Side-chain replacements in a minibinder against ThiS

A phenylalanine on a beta strand was the most distinctive residue of this site on ThiS, a thiamine biosynthesis protein from Rheinheimera. Around it lay leucines, valines, alanines and a lysine on a helix. Every complex described here was a computer model, and every outcome a prediction drawn from it, with nothing measured.

Target sequence: MLRPAVSTVLLSYQQLPHSINPSRRITTCCSSGVAIMHITVNDDPFQLEAVSTVEQLVTRLGLDPNGLAVAINNNVLAKRLWPEHRLAPADAVQFFQLVTGG

Starting binder sequence: SSEELEEKYQRYRSLQKKILSGKFKNKEEFEKEISSLINGFIKELKKANPKDVEKYQDIFIEELAEVYLKAKQ

This is the structural model for those sequences.
């Protein structure tokens, strides 16, 4: 593990595949017992299961929780609350991450 | 040393207050200065108490996120 140079920058971070091919080939209209809700992540549309916590969203996005902050509707949510905070439809989620130099 | 950590933390707090009050003339220069203080704090913390590094990284990013959100609107 190496730390050659240290640099910290306040960033909004987003890494989302949001382009989905709406091909007709495999269209299904069934709800498999999981409701879907729409939120935004760094101003981009995002879909997830309606019963999802902030911790689950971070995991789904593959983000490193160390040095990561989340704001819900312009209110920062403390990391210790991530496992218990359920997202609601139309929530505006923003991620902020410290960038350590390398 | 504990004195160096406290000094860096107080400077960081002073810069936060300037951002919140809108009393800064160059956003990029100000962000560079606050990042330098954080990097210096973490570097000294790794020497003095490395087990607390992740805790303070979370504190810093959460506080900076609050500052950023207030400064943006």
């Amino acid at each position: 593990m190496l730390r050659p140079a240290v640099s910290t920058v306040l960033l909004s971070y987003q890494q989302l595949p949001h382009s989905i091919n709406p091909s007709r080939r495999i269209t299904t209209c069934c709800s498999s017992g999981v409701a879907i809700m729409h939120i935004t992540v760094n101003d981009d549309p995002f879909q997830l299961e309606a019963v999802s916590t902030v911790e689950q969203l971070v995991t789904r996005l593959g983000l490193d929780p160390n040095g990561l902050a989340v704001a819900i509707n312009n209110n920062v949510l403390a990391k210790r609350l991530w496992p218990e905070h359920r997202l609601a439809p139309a929530d505006a989620v923003q991620f902020f991450q410290l960038v350590t130099g390398g | 040393s504990s004195e160096e950590l406290e000094e860096k933390y107080q400077r960081y707090r002073s810069l936060q207050k300037k951002i919140l009050s809108g009393k800064f003339k160059n956003k990029e220069e100000f962000e560079k200065e606050i990042s330098s203080l954080i990097n210096g704090f973490i570097k000294e913390l790794k020497k003095a108490n490395p087990k607390d590094v992740e805790k303070y990284q979370d504190i810093f990013i959460e506080e900076l996120a609050e500052v950023y959100l207030k400064a943006k609107q």

The 73-residue binder initially laid its third helix across the target's phenylalanine, F96, and nearby L98 and V76. Binder D58 formed a salt bridge with target K79, while the second helix touched target T8. Each mutant was built from, and compared with, the best design so far, called the reference.

Mutant 1. The replacements were S to P at position 35, I to Q at 61, Y to W at 68 and L to H at 69. S35 had hydrogen-bonded to the target's T8 backbone, I61 had covered a patch including target A69, F96 and L98, and Y68 and L69 had both touched target F96. The result was a large predicted loss. No reliable binding arrangement emerged. Proline can disrupt a helix and polar groups are costly to bury, but the individual effects could not be separated.

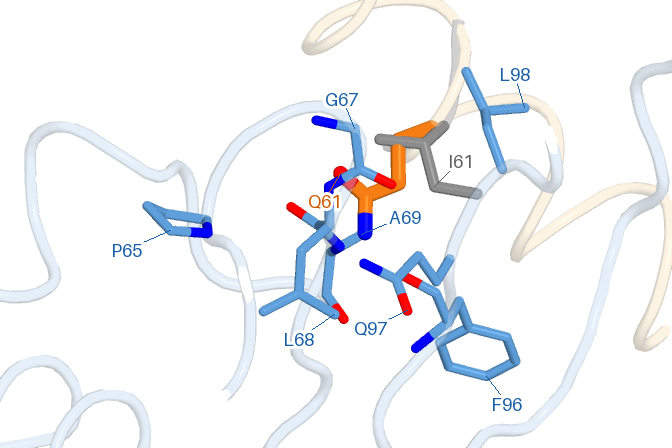
I to Q at position 61, overlaid on the reference pose near target A69, F96 and L98, with the old side chain gray, the new one orange and target residues blue. In every panel, a dashed line is a polar contact in that particular model; some don't hold up in repeat predictions, and the text doesn't count them.

Mutant 2. E became S at position 3, away from the interface, and Q became E at position 57, which had rested against target L98. Predicted binding was essentially unchanged, and the reference stayed. E57 still touched L98, suggesting that a similar shape sufficed despite the added charge. Binder N39 lost its hydrogen bond to target T8 at no evident cost.

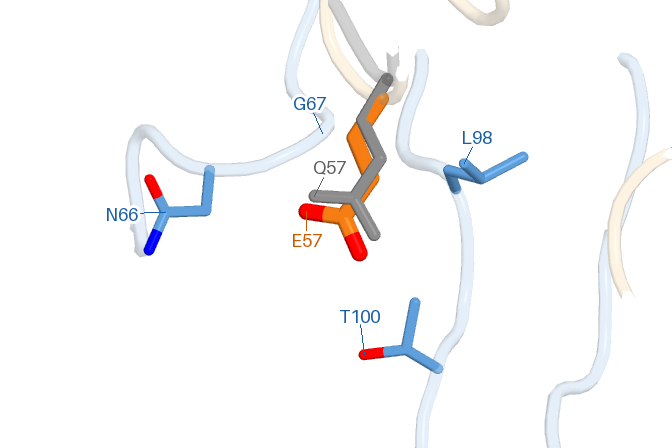
Q to E at position 57, with target N66, G67, L98 and T100.

Mutant 3. Two neighbors on the third helix changed, A to V at position 65 and E to A at 66. They had contacted target F96 and V76, respectively. A predicted gain made this mutant the reference. V65 reached both target residues, while A66 only grazed V76. The binder also shifted, giving up contacts with target T8 and bringing its own K27 and F30 against F96, with K27 hydrogen-bonding to the target's F95 backbone. Fuller enclosure of the aromatic ring plausibly helped, though neither replacement was tested alone.

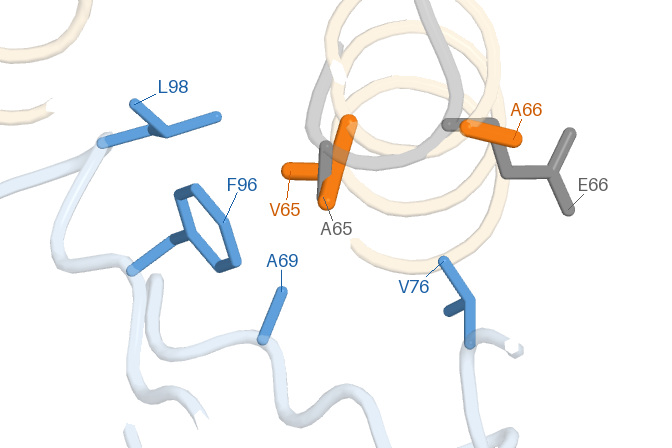
A to V at position 65 and E to A at 66, with target A69, V76, F96 and L98.

Mutant 4. The only replacement was I to L at position 61, where isoleucine now sat against target G67, A69 and L98. It brought a predicted gain and was carried forward. Leucine kept those contacts and added target L68. The two side chains are equal in size, but leucine branches farther from the backbone and is more at home in a helix, so a better fit or a steadier helix may explain the gain.

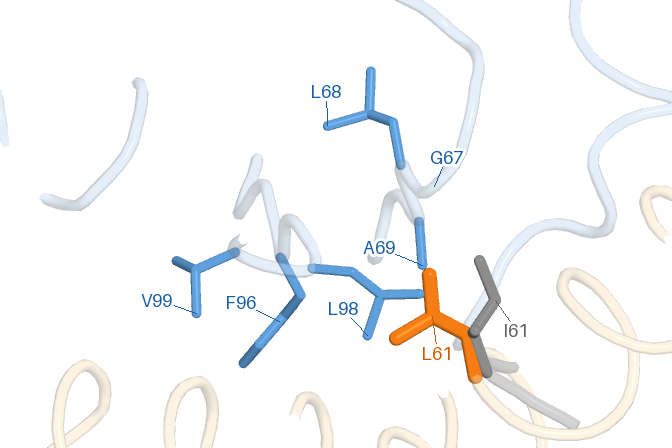
I to L at position 61, with target G67, L68, A69 and L98.

Mutant 5. This mutant combined Q to W at position 57, E to V at 62, V to I at 65 and L to H at 69. Q57 had hydrogen-bonded to target N66, and E62 to the backbone of target K79. V65 and L69 had both leaned on target F96. The predicted loss was large, and the complex could not be modeled with confidence. Removing polar anchors while altering the packing around F96 may have been too much at once.

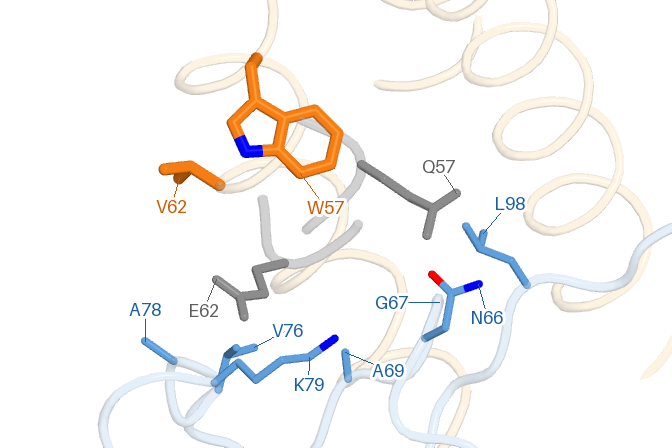
Q to W at position 57 and E to V at 62, overlaid on the reference pose near target N66, V76, K79 and L98.

Mutant 6. K changed to R at position 27, E to D at 54, Q to Y at 57 and L to E at 69. K27 had hydrogen-bonded to target N42 and the F95 backbone. E54 had grazed target N66, Q57 had met target N66 and L98, and L69 had touched target N74 and F96. A large predicted loss followed. R27 kept the backbone bond but traded N42 for target Q94 as its other partner, D54 lost contact, and Y57 lay on target G67 and L98 without bonding to N66. E69 placed a charge against target A71 and F96, a plausible but unisolated penalty.

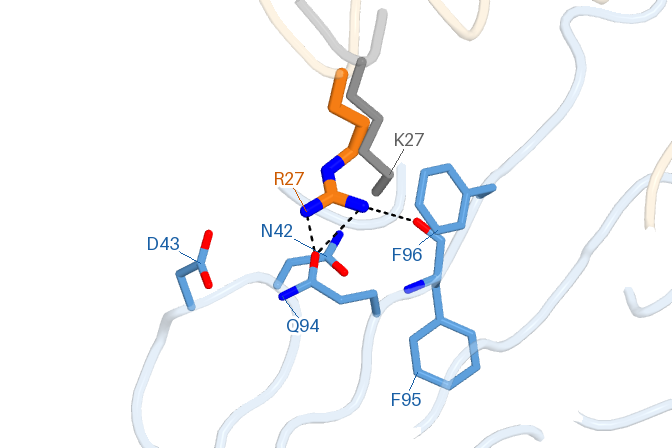
K to R at position 27, with target N42, Q94, F95 and F96.

Mutant 7. The replacements were K to L at position 32, which had just brushed target V99, and L to D at position 61, which had covered target G67, L68, A69 and L98. The model gave a large predicted loss. L32 made no lasting contact, D61 retained only L98, and the binder shifted, pulling its K27 and F30 off target F96. Aspartate was the likelier culprit, since a short, charged side chain poorly fills a nonpolar patch.

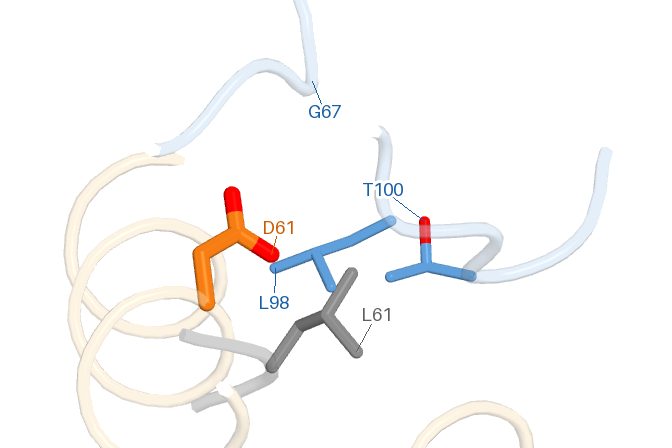
L to D at position 61, with the reference overlaid on the new pose near target G67, L98 and T100.

Mutant 8. K became G at position 27, N became F at 39, E became M at 62 and Y became F at 68. K27, N39 and E62 had hydrogen-bonded to the target backbone at F95, V99 and K79, respectively, and Y68 had touched target F96. This was a large predicted loss. In a shifted pose, G27 touched nothing, while F39 met target T100, M62 met target V76 and A78, and F68 stayed on F96. Nonpolar contact apparently did not make up for the missing hydrogen bonds.

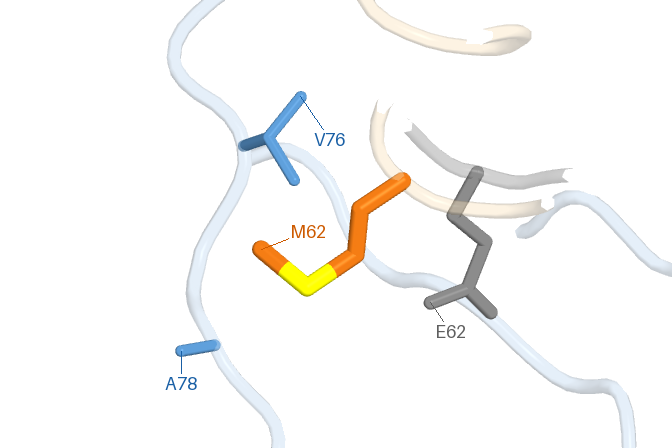
E to M at position 62, with the reference overlaid on the new pose near target V76 and A78.

Mutant 9. Q went to A at position 57 and E to H at 62. Q57 had engaged target N66 and L98, while E62 had touched target V76 and bonded to the K79 backbone. The pair produced a predicted loss. A57 no longer reached the target, and H62 lay against V76 and target A78 without the backbone bond. Binder D58 also stopped packing against K79. A carboxylate is well suited to accepting a backbone hydrogen bond, though the shorter side chain at 57 may have shared the blame.

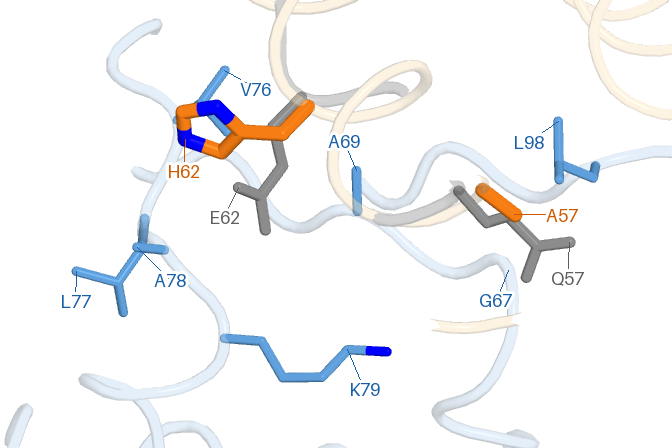
E to H at position 62 and Q to A at 57, with target V76, A78, K79 and L98.

Mutant 10. The replacements were Y to F at position 9, E to I at 31, L to A at 37 and Q to R at 57. Y9 and L37 had no steady target partners. E31 had touched target F96 and bonded to the Q97 backbone, and Q57 had met target N66 and L98. The outcome was a predicted gain, and all these replacements entered the reference. I31 gave up the hydrogen bond but offered F96 a nonpolar neighbor, while R57 stretched along N66, G67 and L98. Either could have helped, as could F9 or A37 acting within the binder.

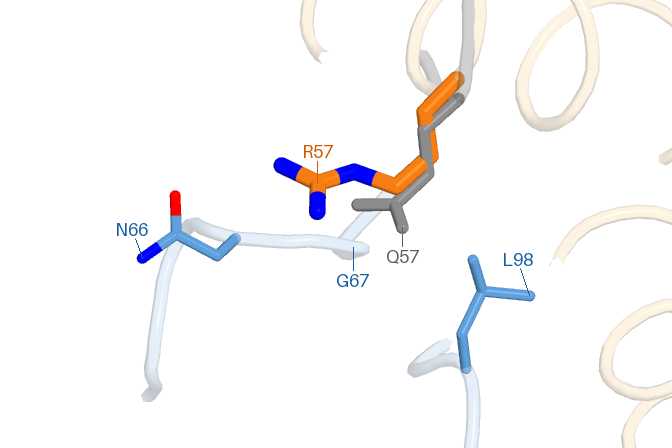
Q to R at position 57, with target N66, G67 and L98.

Mutant 11. S was changed to R at position 36, a second-helix residue with no steady target contact. There was no appreciable predicted change, so serine stayed. R36 did not engage the target either, which probably explains the indifference. Binder R57 came near the similarly charged target K79 without an evident penalty.

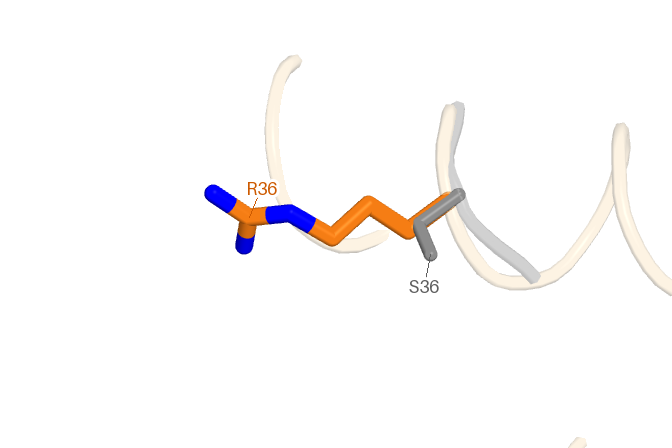
S to R at position 36, with no target residue near enough to show.

Mutant 12. K became E at position 8, off the interface, and I became T at position 34, which had rested on target L98. Predicted binding held about level, and neither replacement was kept. E8 made no contact, and the smaller, more polar T34 only skimmed L98. In this model, the rest of the interface seemed to absorb the thinner packing.

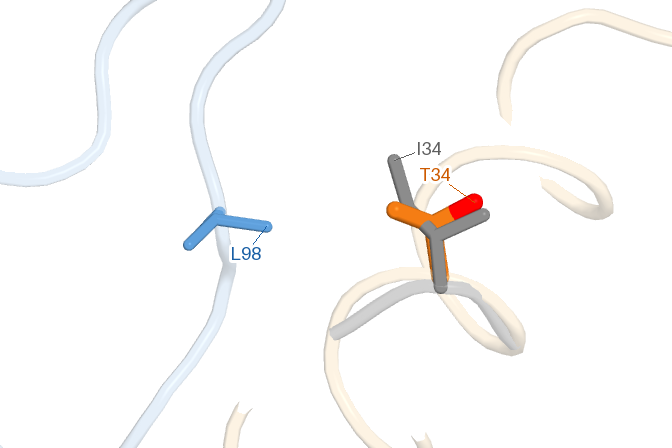
I to T at position 34, beside target L98.

Mutant 13. I to T at position 34 was next made alone, again replacing the isoleucine that lay on target L98. This time there was a large predicted loss. The binder moved, bringing T34 to target V9 and binder L64 and Y68 to target L10, while binder K27 lost target N42, F95 and F96. Threonine may have left the pose less secure, but the contacts did not explain why it was tolerated alongside E8.

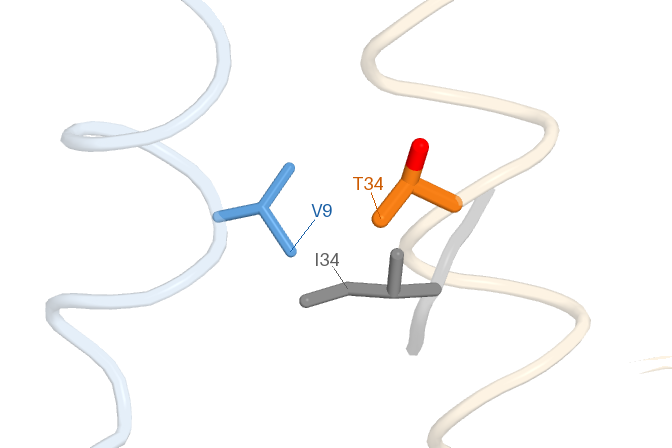
I to T at position 34, with the reference overlaid on the new pose near target V9.

Mutant 14. S changed to D at position 35, E to L at 62, V to T at 65 and L to Q at 69. S35 and E62 had bonded to the target backbone at V99 and K79, and V65 and L69 had packed against target F96. The set caused a large predicted loss. No dependable pose was found, so the reason remained a guess: the mutant put polar groups beside the aromatic ring and a nonpolar one where a hydrogen bond had been.

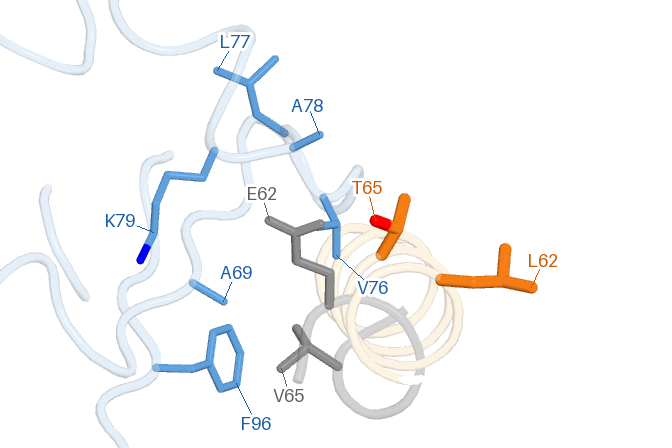
E to L at position 62 and V to T at 65, overlaid on the reference pose near target V76, K79 and F96.

Mutant 15. S to R at position 36, previously out of contact, was paired with Y to F at position 68, which had touched target F96. Neither a predicted gain nor a loss resulted, and the reference stood. R36 grazed target G102 and F68 remained against F96. The tyrosine hydroxyl thus seemed dispensable, making this replacement an unlikely cause of the loss in mutant 8.

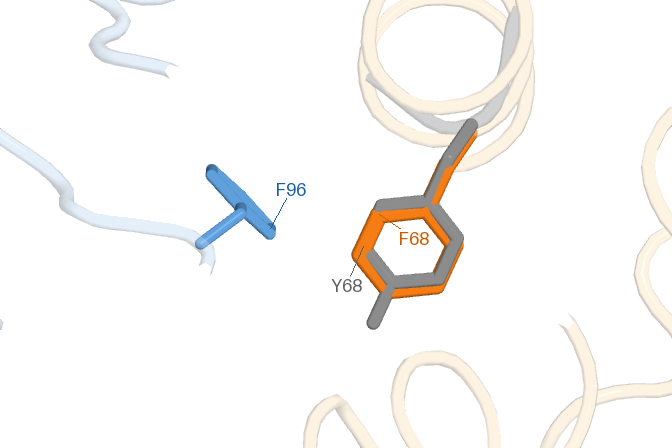
Y to F at position 68, beside target F96.

Mutant 16. The replacements were K to N at position 27, S to A at 35, R to L at 57 and V to T at 65. On the target, K27 had held N42, F95 and F96, S35 had met L98 and V99, R57 had spanned N66, G67 and L98, and V65 had touched V76 and F96. The predicted loss was large. N27 and A35 lost contact, L57 hardly reached L98, and T65 kept its partners while bonding to target Y13. Binder F30, I31 and I34 also left their contacts as the pose shifted, suggesting that the second helix had lost its anchors.

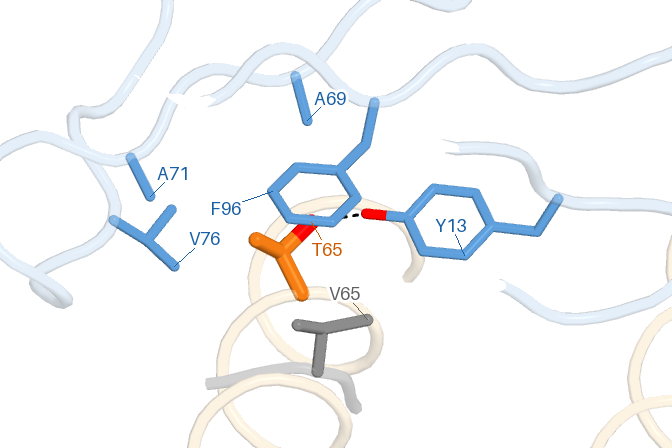
V to T at position 65, with the reference overlaid on the new pose near target Y13, V76 and F96.

Mutant 17. E went to R at position 3, which had no target partner, together with I to T at position 34, the contact with target L98. A large predicted loss was the result. Neither new residue held the target. The binder shifted, its I42 and F60 took over L98, and its K27 again came away from target N42, F95 and F96. Threonine at 34 therefore looked like a risk to the pose, although mutant 12 showed that it did not always dislodge it.

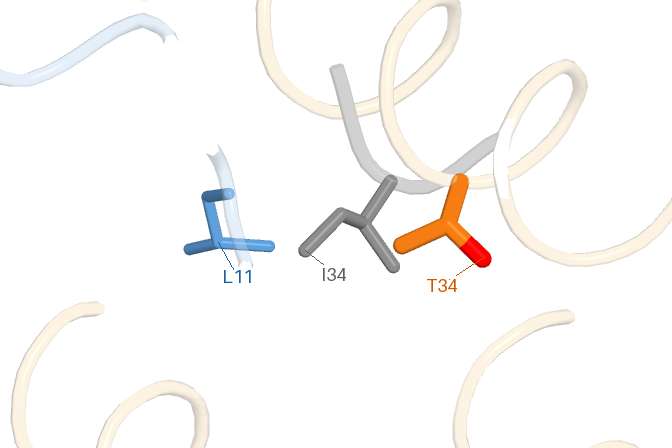
I to T at position 34, with the reference overlaid on the new pose near target L11.

The best design was mutant 10, a large predicted gain over the start, with a confidently modeled interface. It carried Y to F at position 9, E to I at 31, L to A at 37, Q to R at 57, I to L at 61, A to V at 65 and E to A at 66.

Final binder sequence: SSEELEEKFQRYRSLQKKILSGKFKNKEEFIKEISSAINGFIKELKKANPKDVEKYRDIFLEELVAVYLKAKQ

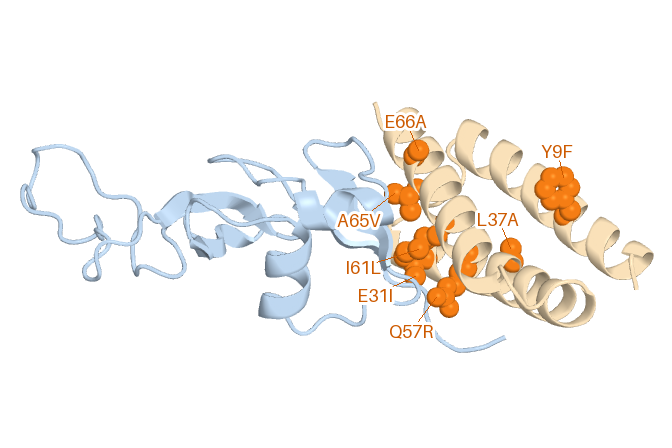
The final complex, with the target pale blue, the binder pale orange and the side chains that differ from the start as orange spheres.

The predictions favored a binder that surrounded target F96 and L98 with nonpolar side chains from its second and third helices. Binder F30, I31, V65, L69 and an aromatic ring at 68 enclosed F96, while binder I34, I38 and L61 covered L98. Leucine at 61 was the only gain traced to a single replacement.

Around this core, the favored design used polar side chains to hold the target backbone: binder K27 at F95, S35 and N39 at V99, and E62 at K79. Binder D58 paired with the charge of K79, and the long R57 lay along the target's N66 and G67. The predictions argued against polar or charged residues at 61, 65 and 69, threonine at 34, and giving up the backbone bonds at 27, 35 and 62, although most of those warnings came from mutants with several replacements.